Designing a nanobody against a TonB C-terminal domain-containing protein

Target sequence: MHLIDRIQPNYPPIARAVGVQGQVILRAIISRQGTIANLQVVSGHPMLVKAAVDAVKQWRYRPYVLNGQPVEVETQITVNFLLSGG

Starting nanobody, with residues numbered sequentially: QVQLQESGGGLVQPGGSLRLSCAASGSTSGLLLMGWYRQPPGKQREWVATILSNGRKFYADSVKGRFAISRDNAKNTVYLQMNDLKPEDTAVYYCNALTMDELSWGQGTQVTVSS

This is the structural model for those sequences.
Amino acid sequence: MHLIDRIQPNYPPIARAVGVQGQVILRAIISRQGTIANLQVVSGHPMLVKAAVDAVKQWRYRPYVLNGQPVEVETQITVNFLLSGG
Amino acid sequence: QVQLQESGGGLVQPGGSLRLSCAASGSTSGLLLMGWYRQPPGKQREWVATILSNGRKFYADSVKGRFAISRDNAKNTVYLQMNDLKPEDTAVYYCNALTMDELSWGQGTQVTVSS
């Protein structure tokens, strides 16, 4: 699967202020047109989830072609929130 | 659009219990999570508890062991059971819900813990 438009999430200011970091794991349906058609939250700190969803919903993939036809694909997406050294 | 209605707030003595409810209505297909925040007097809104659509639950350290979040999927309603309440738990409690399209908030319900 080729990701062609990747929007970076904005680190939520409140999460940064209290030191919350980690991974948000989403399950996504990639449409026949390469867009995010559906998202489900698998895991992740609640203070980070909206930022991850807001970014990932804008992502674009190259359409996946099976037997000459574009098809929907389910994939797992991991979004990392790491605080830089400070 | 998701509409949220909180209920169950009130005045309680220290050590007491309250159960908050939050009913979601409107476009509730695609709910990713529901949860609770609170705003104590003179302070910023702070996170309390969240339940994901898959049932996983998360709590702020300050309420862990005293508060329990739960969900009735048939009613799209989330509950916050608050036990061993302390004066520091006094706040307006807000329910929220996240979908792919929006983050929605309720109007809040007042909880006052005072002797």

All structures and effects on binding here are computed predictions, not measurements.

1. Q: The binder's Leu52 rests against target Val41, and Leu98 against target Lys50. True or false: changing leucine 52 to glutamine and leucine 98 to glutamate has little predicted effect on binding. A: False; predicted binding deteriorates sharply, and no reliable pose emerges. Both substitutions put polar groups where hydrocarbon met the target, which may be the cost. The starting design remains the parent sequence, meaning the best so far.

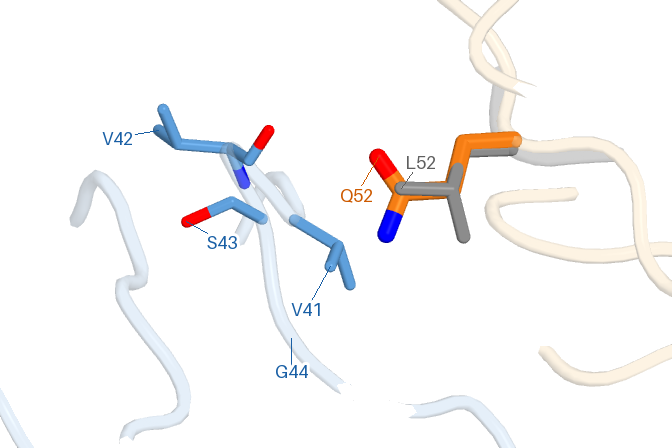
Leucine 52 to glutamine, overlaid on the parent's pose near target Val41 to Gly44, with the old side chain gray, the new one orange and the target blue. Here and below, any dashes link polar atoms that lie close in one sampled model; the description keeps to bonds found in a majority of the models.

2. Q: The binder's Arg56 grazes target Val42 and Ser43, while Phe58 lies against target Gly44 and Pro46. Do arginine 56 to alanine and phenylalanine 58 to tyrosine reduce predicted binding? A: No, they increase it greatly, and this variant becomes the parent sequence. Ala56 makes no lasting contact. Tyr58 keeps the packing and adds a hydrogen bond to the backbone of Gly44, in a target loop. That bond may help, but so may removing the arginine.

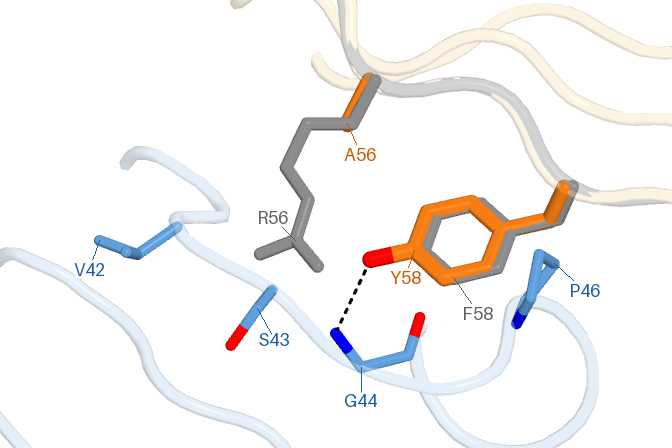
Phenylalanine 58 to tyrosine and arginine 56 to alanine, with target Val42, Ser43, Gly44 and Pro46.

3. Q: The binder's Thr50 and Tyr58 meet target Pro46, with Tyr58 also bonded to Gly44. In CDR3, Met100 contacts target Asn38, Leu39 and Lys57, and Asp101 brushes that lysine. True or false: threonine 50 to alanine, tyrosine 58 to glutamine, methionine 100 to isoleucine and aspartate 101 to asparagine give a weaker predicted binder. A: True, much weaker. Gln58 keeps the hydrogen bond but loses packing on Gly44, and Ile100 no longer reaches Asn38. Hydrogen bonds alone seem unable to replace a close fit.

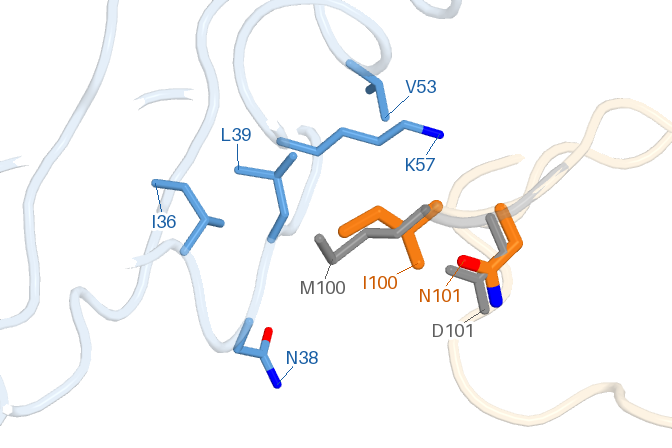
Methionine 100 to isoleucine and aspartate 101 to asparagine, near target Asn38, Leu39 and Lys57.

4. Q: The binder's Leu32, in CDR1, touches Val41 on a target strand and Val53 on a target helix; Leu98 touches that helix at Val49 and Lys50. Would you expect leucine 32 to tryptophan and leucine 98 to glycine to destabilise the complex? A: Yes, it is predicted to be far less stable, with no dependable docking. Tryptophan may crowd the valines, while glycine leaves no side chain to cover the helix.

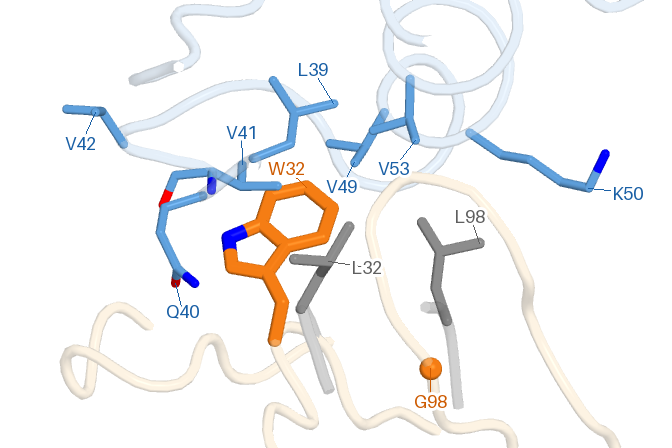
Leucine 32 to tryptophan and leucine 98 to glycine, overlaid on the parent's pose near target Val41, Val49, Lys50 and Val53.

5. Q: The binder's Leu32 meets target Val41 and Val53, whereas Thr99 has no regular contact. Do leucine 32 to histidine and threonine 99 to tryptophan make the binder less effective in the prediction? A: Yes, far less effective, and its placement becomes uncertain. A polar ring probably suits the valines poorly, though the bulky tryptophan could also disturb CDR3.

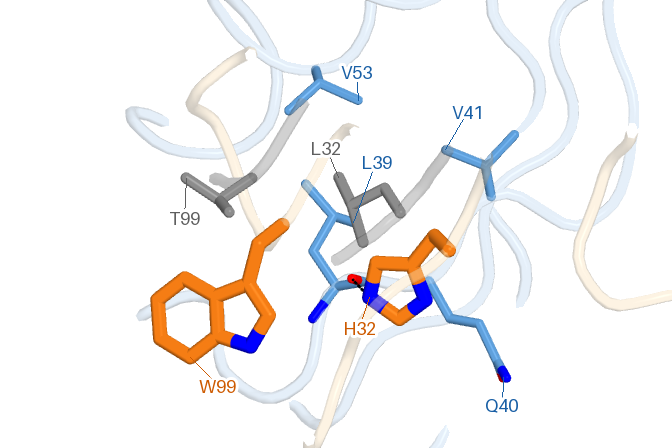
Leucine 32 to histidine and threonine 99 to tryptophan, near target Val41 and Val53.

6. Q: The binder's Leu98 covers target Val49 and Lys50, and Thr99 stays off the target. Would leucine 98 to phenylalanine with threonine 99 to serine give a stronger or weaker candidate? A: Much weaker, by prediction. Phe98 keeps Lys50 but trades Val49 for Val53, and Ser99 gains no contact. Shape may therefore matter at 98 as well as hydrophobicity, although the serine's effect is not isolated.

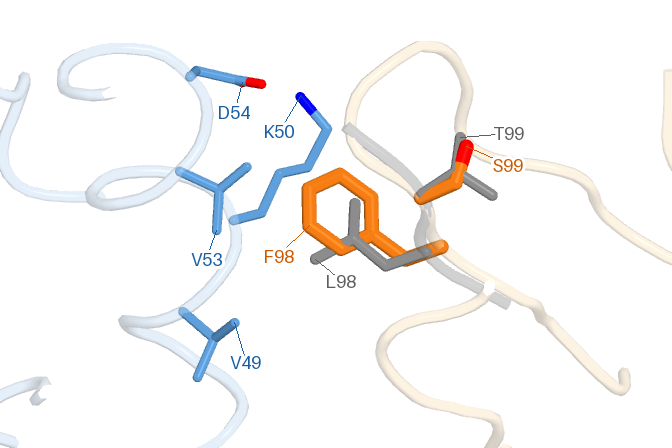
Leucine 98 to phenylalanine and threonine 99 to serine, near target Val49, Lys50 and Val53.

7. Q: The binder's Leu52 contacts target Val41, Leu98 contacts Val49 and Lys50, and Met100 contacts Asn38, Leu39 and Lys57; Ser53 has no steady partner. True or false: leucine 52 to isoleucine, serine 53 to tyrosine, leucine 98 to glutamine and methionine 100 to tyrosine barely alter predicted binding. A: False; it deteriorates, and the binder docks differently. Ile52 and Tyr53 meet Pro46, Gln98 keeps only Lys50, and Tyr100 moves to Val41 and Val53. These contacts apparently fail to replace methionine's hold.

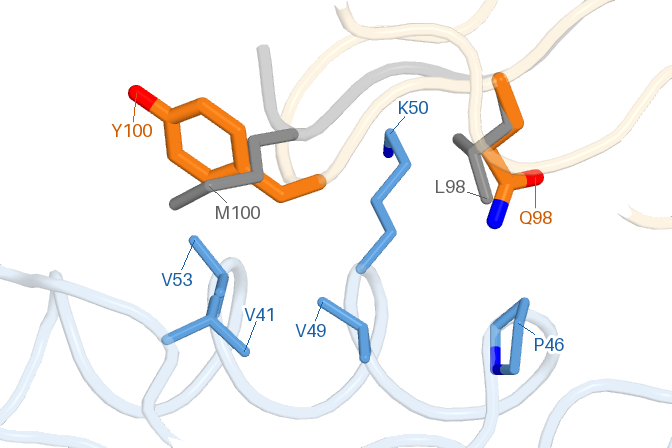
Methionine 100 to tyrosine and leucine 98 to glutamine, with the old binder overlaid on the new pose near target Val41, Lys50 and Val53.

8. Q: The binder's Leu33 sits against target Val49, and Leu52 against target Val41. Do leucine 33 to histidine and leucine 52 to isoleucine reduce modelled binding? A: Yes, severely, leaving no credible pose. Histidine's ring may fit poorly beside Val49, and isoleucine branches nearer the backbone than leucine, which could spoil the fit at Val41.

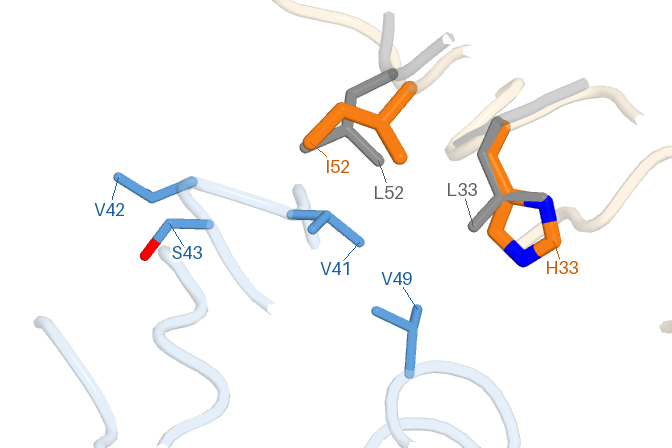
Leucine 52 to isoleucine and leucine 33 to histidine, near target Val41 and Val49.

9. Q: The binder's Leu32 bridges target Val41 and Val53, while Ser53 in CDR2 lacks a lasting contact. True or false: leucine 32 to methionine and serine 53 to glycine weaken predicted binding. A: False; it barely shifts, and the parent sequence stays. Met32 keeps both valines and reaches Leu39, while Met100 exchanges Leu39 for Ile36. A flexible, nonpolar chain seems an adequate stand-in for leucine here.

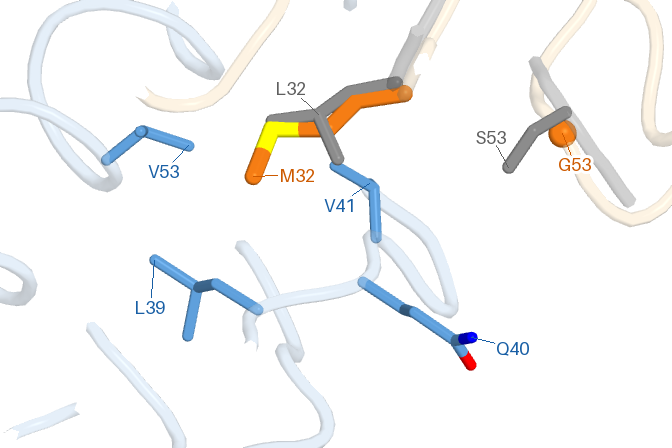
Leucine 32 to methionine and serine 53 to glycine, near target Leu39, Val41 and Val53.

10. Q: The binder's Leu32 and Leu52 share target Val41, Tyr58 bonds to target Gly44, and Thr99 has no fixed partner. Would you expect leucine 32 to tyrosine, leucine 52 to isoleucine, tyrosine 58 to phenylalanine and threonine 99 to tyrosine to destabilise the complex? A: Yes, the predicted loss is large, and no pose is trustworthy. Reshaping both leucines around Val41 while removing the hydroxyl at 58 offers several possible causes.

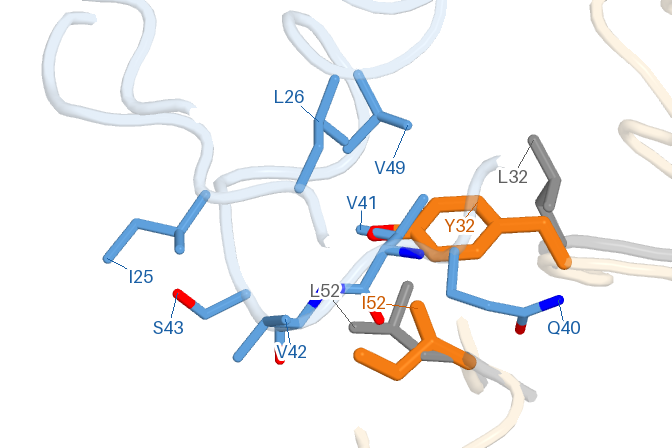
Leucine 32 to tyrosine and leucine 52 to isoleucine, overlaid on the parent's pose near target Val41 and Val49.

11. Q: The binder's Thr50 touches target Pro46, and Leu98 touches target Val49 and Lys50. Do threonine 50 to histidine and leucine 98 to phenylalanine make binding less effective in the model? A: Yes, much less, with no convincing arrangement of the pair. Both rings may be too bulky against the helix; Phe98 also accompanied the loss in variant 6.

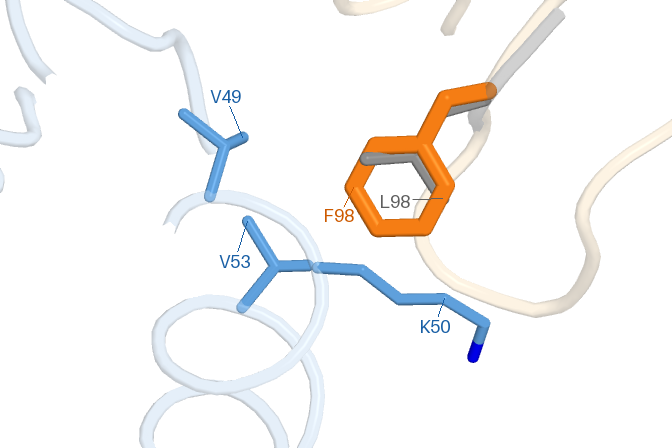
Leucine 98 to phenylalanine, beside target Val49, Lys50 and Val53.

12. Q: The binder's Leu33 meets target Val49, and Met100 nestles against target Asn38, Leu39 and Lys57. Would leucine 33 to glycine with methionine 100 to isoleucine give a stronger or weaker candidate? A: Far weaker, the prediction suggests, and it cannot be placed reliably. Glycine may loosen CDR1, and isoleucine lacks methionine's reach.

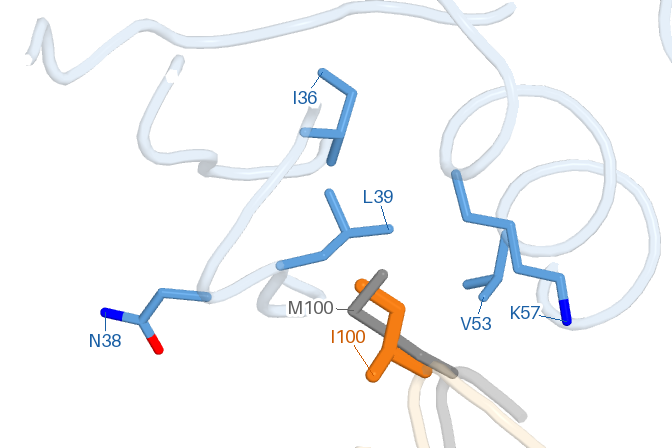
Methionine 100 to isoleucine, near target Ile36, Asn38, Leu39 and Lys57.

13. Q: The binder's Ser53 makes no regular contact, and Asp101 only skims target Lys57. True or false: serine 53 to glutamine and aspartate 101 to tryptophan change predicted binding very little. A: True, and the parent sequence is kept. Gln53 brushes Gln40, Trp101 still only skims Lys57, and Met100 picks up Ile36. Both substituted positions probably lie at the rim, where there is room to vary.

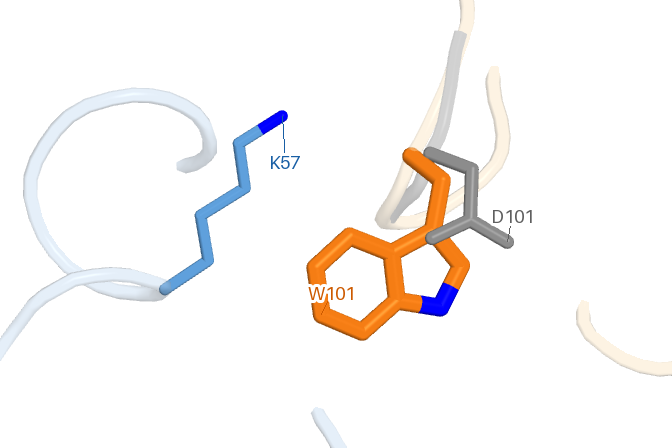
Aspartate 101 to tryptophan, beside target Lys57.

14. Q: The binder's Leu52 touches target Val41, and Ala56 has no steady contact. Do leucine 52 to phenylalanine and alanine 56 to lysine reduce predicted binding? A: No, they increase it, giving a new parent sequence. Phe52 spans Val41, Ser43, Pro46 and Val49, apparently filling the space between strand and helix. Lys56 hydrogen-bonds to the Val42 backbone. Either or both could supply the gain.

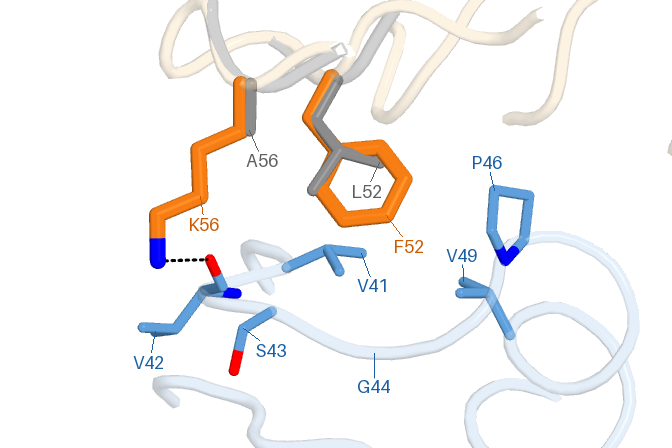
Leucine 52 to phenylalanine and alanine 56 to lysine, with target Val41, Val42, Ser43, Pro46 and Val49.

15. Q: The binder's Phe52 lies between target Val41 and Pro46, Lys56 and Tyr58 bond to target Val42 and Gly44 respectively, and its Lys57 has no stable contact. True or false: phenylalanine 52 to tyrosine, lysine 56 to arginine, lysine 57 to isoleucine and tyrosine 58 to phenylalanine weaken predicted binding. A: True, greatly. Arg56 rests on Ser43 without the Val42 bond, and Phe58 retains only Pro46. Tyr52 gains a bond to the Gly44 backbone but loses Ser43, which seemingly does not compensate.

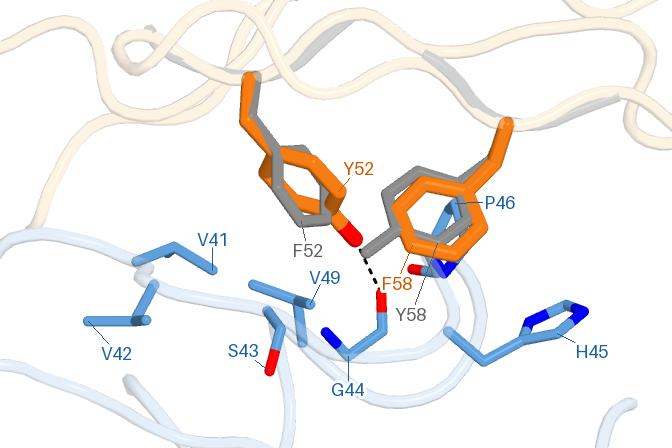
Phenylalanine 52 to tyrosine and tyrosine 58 to phenylalanine, near target Val41, Ser43, Gly44 and Pro46.

16. Q: The binder's Phe52 and Tyr58 both press on target Pro46, with Phe52 also covering Val41, Ser43 and Val49, and Tyr58 Gly44. Would you expect phenylalanine 52 to glutamine and tyrosine 58 to histidine to destabilise the complex? A: Yes, modelled stability falls steeply, and the docking is unresolved. Smaller, more polar side chains probably cover this largely nonpolar patch poorly.

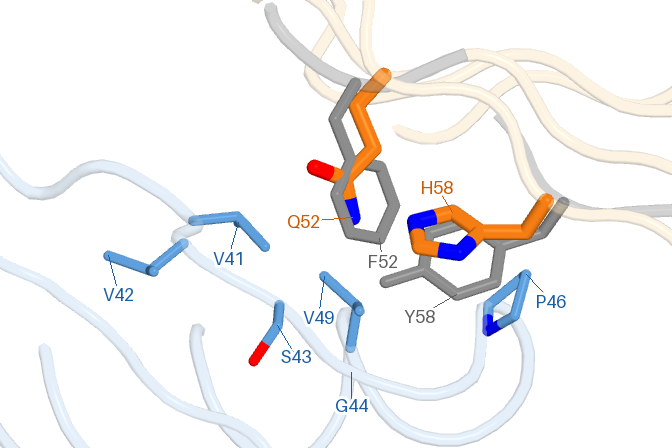
Phenylalanine 52 to glutamine and tyrosine 58 to histidine, near target Val41, Gly44, Pro46 and Val49.

17. Q: The binder's Leu33 contacts target Val49 and Leu103 contacts target Lys50; Thr28 and Met34 have no steady partners. Do threonine 28 to valine, leucine 33 to threonine, methionine 34 to threonine and leucine 103 to glutamate make predicted binding less effective? A: No, more effective, and this becomes the parent sequence. Glu103 stays against Lys50, where opposite charges may help, and Met100 gains Ile36. Thr33 only grazes Val49, so close packing there seems dispensable. Val28 and Thr34 remain off the target, and the contacts do not settle which substitution matters.

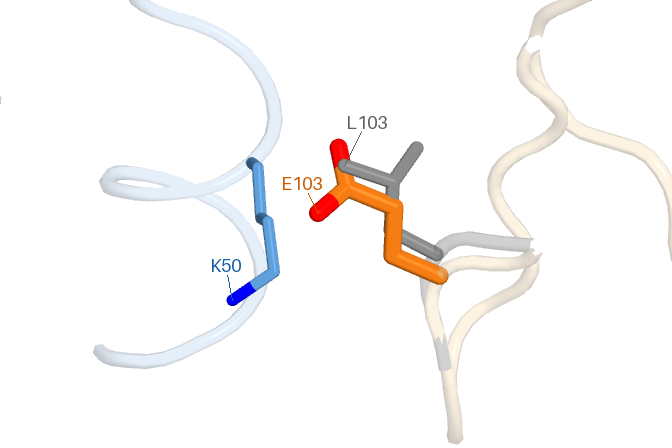
Leucine 103 to glutamate, beside target Lys50.

18. Q: The binder's Leu32 meets target Val41 and Val53, Thr33 grazes Val49, Thr50 meets Pro46, and Asn54 bonds to the backbone of Val41 and Val42. Would leucine 32 to threonine, threonine 33 to phenylalanine, threonine 50 to serine and asparagine 54 to arginine give a stronger or weaker candidate? A: Much weaker, as predicted, with no well-defined pose. Shorter side chains at 32 and 50 may lose packing, Phe33 may crowd the helix, and arginine may be too long to reproduce asparagine's bonds.

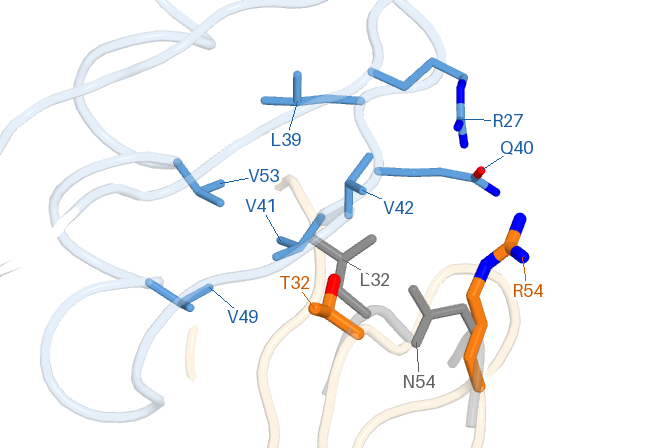
Leucine 32 to threonine and asparagine 54 to arginine, near target Val41, Val42 and Val53.

The best design is variant 17, which carries forward the substitutions of variants 2 and 14. Its interface is confidently modelled, and its predicted binding is far better than at the start.

Final sequence: QVQLQESGGGLVQPGGSLRLSCAASGSVSGLLTTGWYRQPPGKQREWVATIFSNGKKYYADSVKGRFAISRDNAKNTVYLQMNDLKPEDTAVYYCNALTMDEESWGQGTQVTVSS

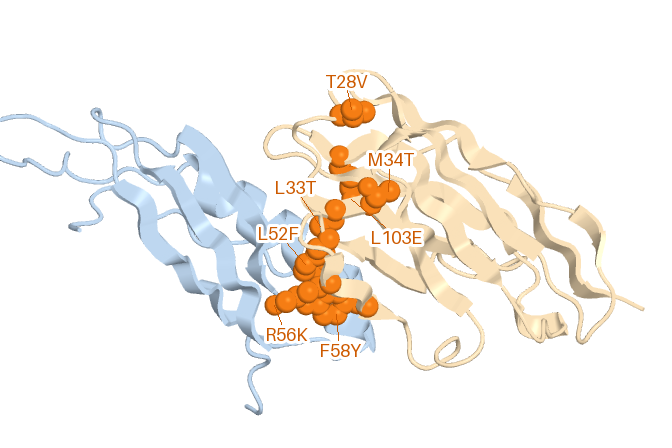
The final complex, with the target pale blue, the binder pale orange and the side chains that differ from the start as orange spheres.

The predictions favor nonpolar cover over the target's Val41, Pro46, Val49 and Val53. On the binder, that means leucine or methionine at 32, phenylalanine at 52 and leucine at 98, with the unchanged Trp47 and Thr50 against Pro46. Tyrosine is favored at 58, where it lies against Gly44 and Pro46, although its hydrogen bond is not evident in the final model. A long, flexible Met100 reaches target Ile36, Asn38, Leu39 and Lys57, with a backbone hydrogen bond to the last.

Around this core, the predictions favor Asn54 and Lys56 bonding to the target strand's backbone, and are compatible with a small threonine at 33 and a glutamate at 103 facing target Lys50. Binder positions 53 and 101 appear tolerant. The predictions argue against rings at 32, polar or aromatic replacements at 98, isoleucine or glutamine at 52, and isoleucine or tyrosine at 100. Every variant combines substitutions, so these preferences for single positions remain inferences.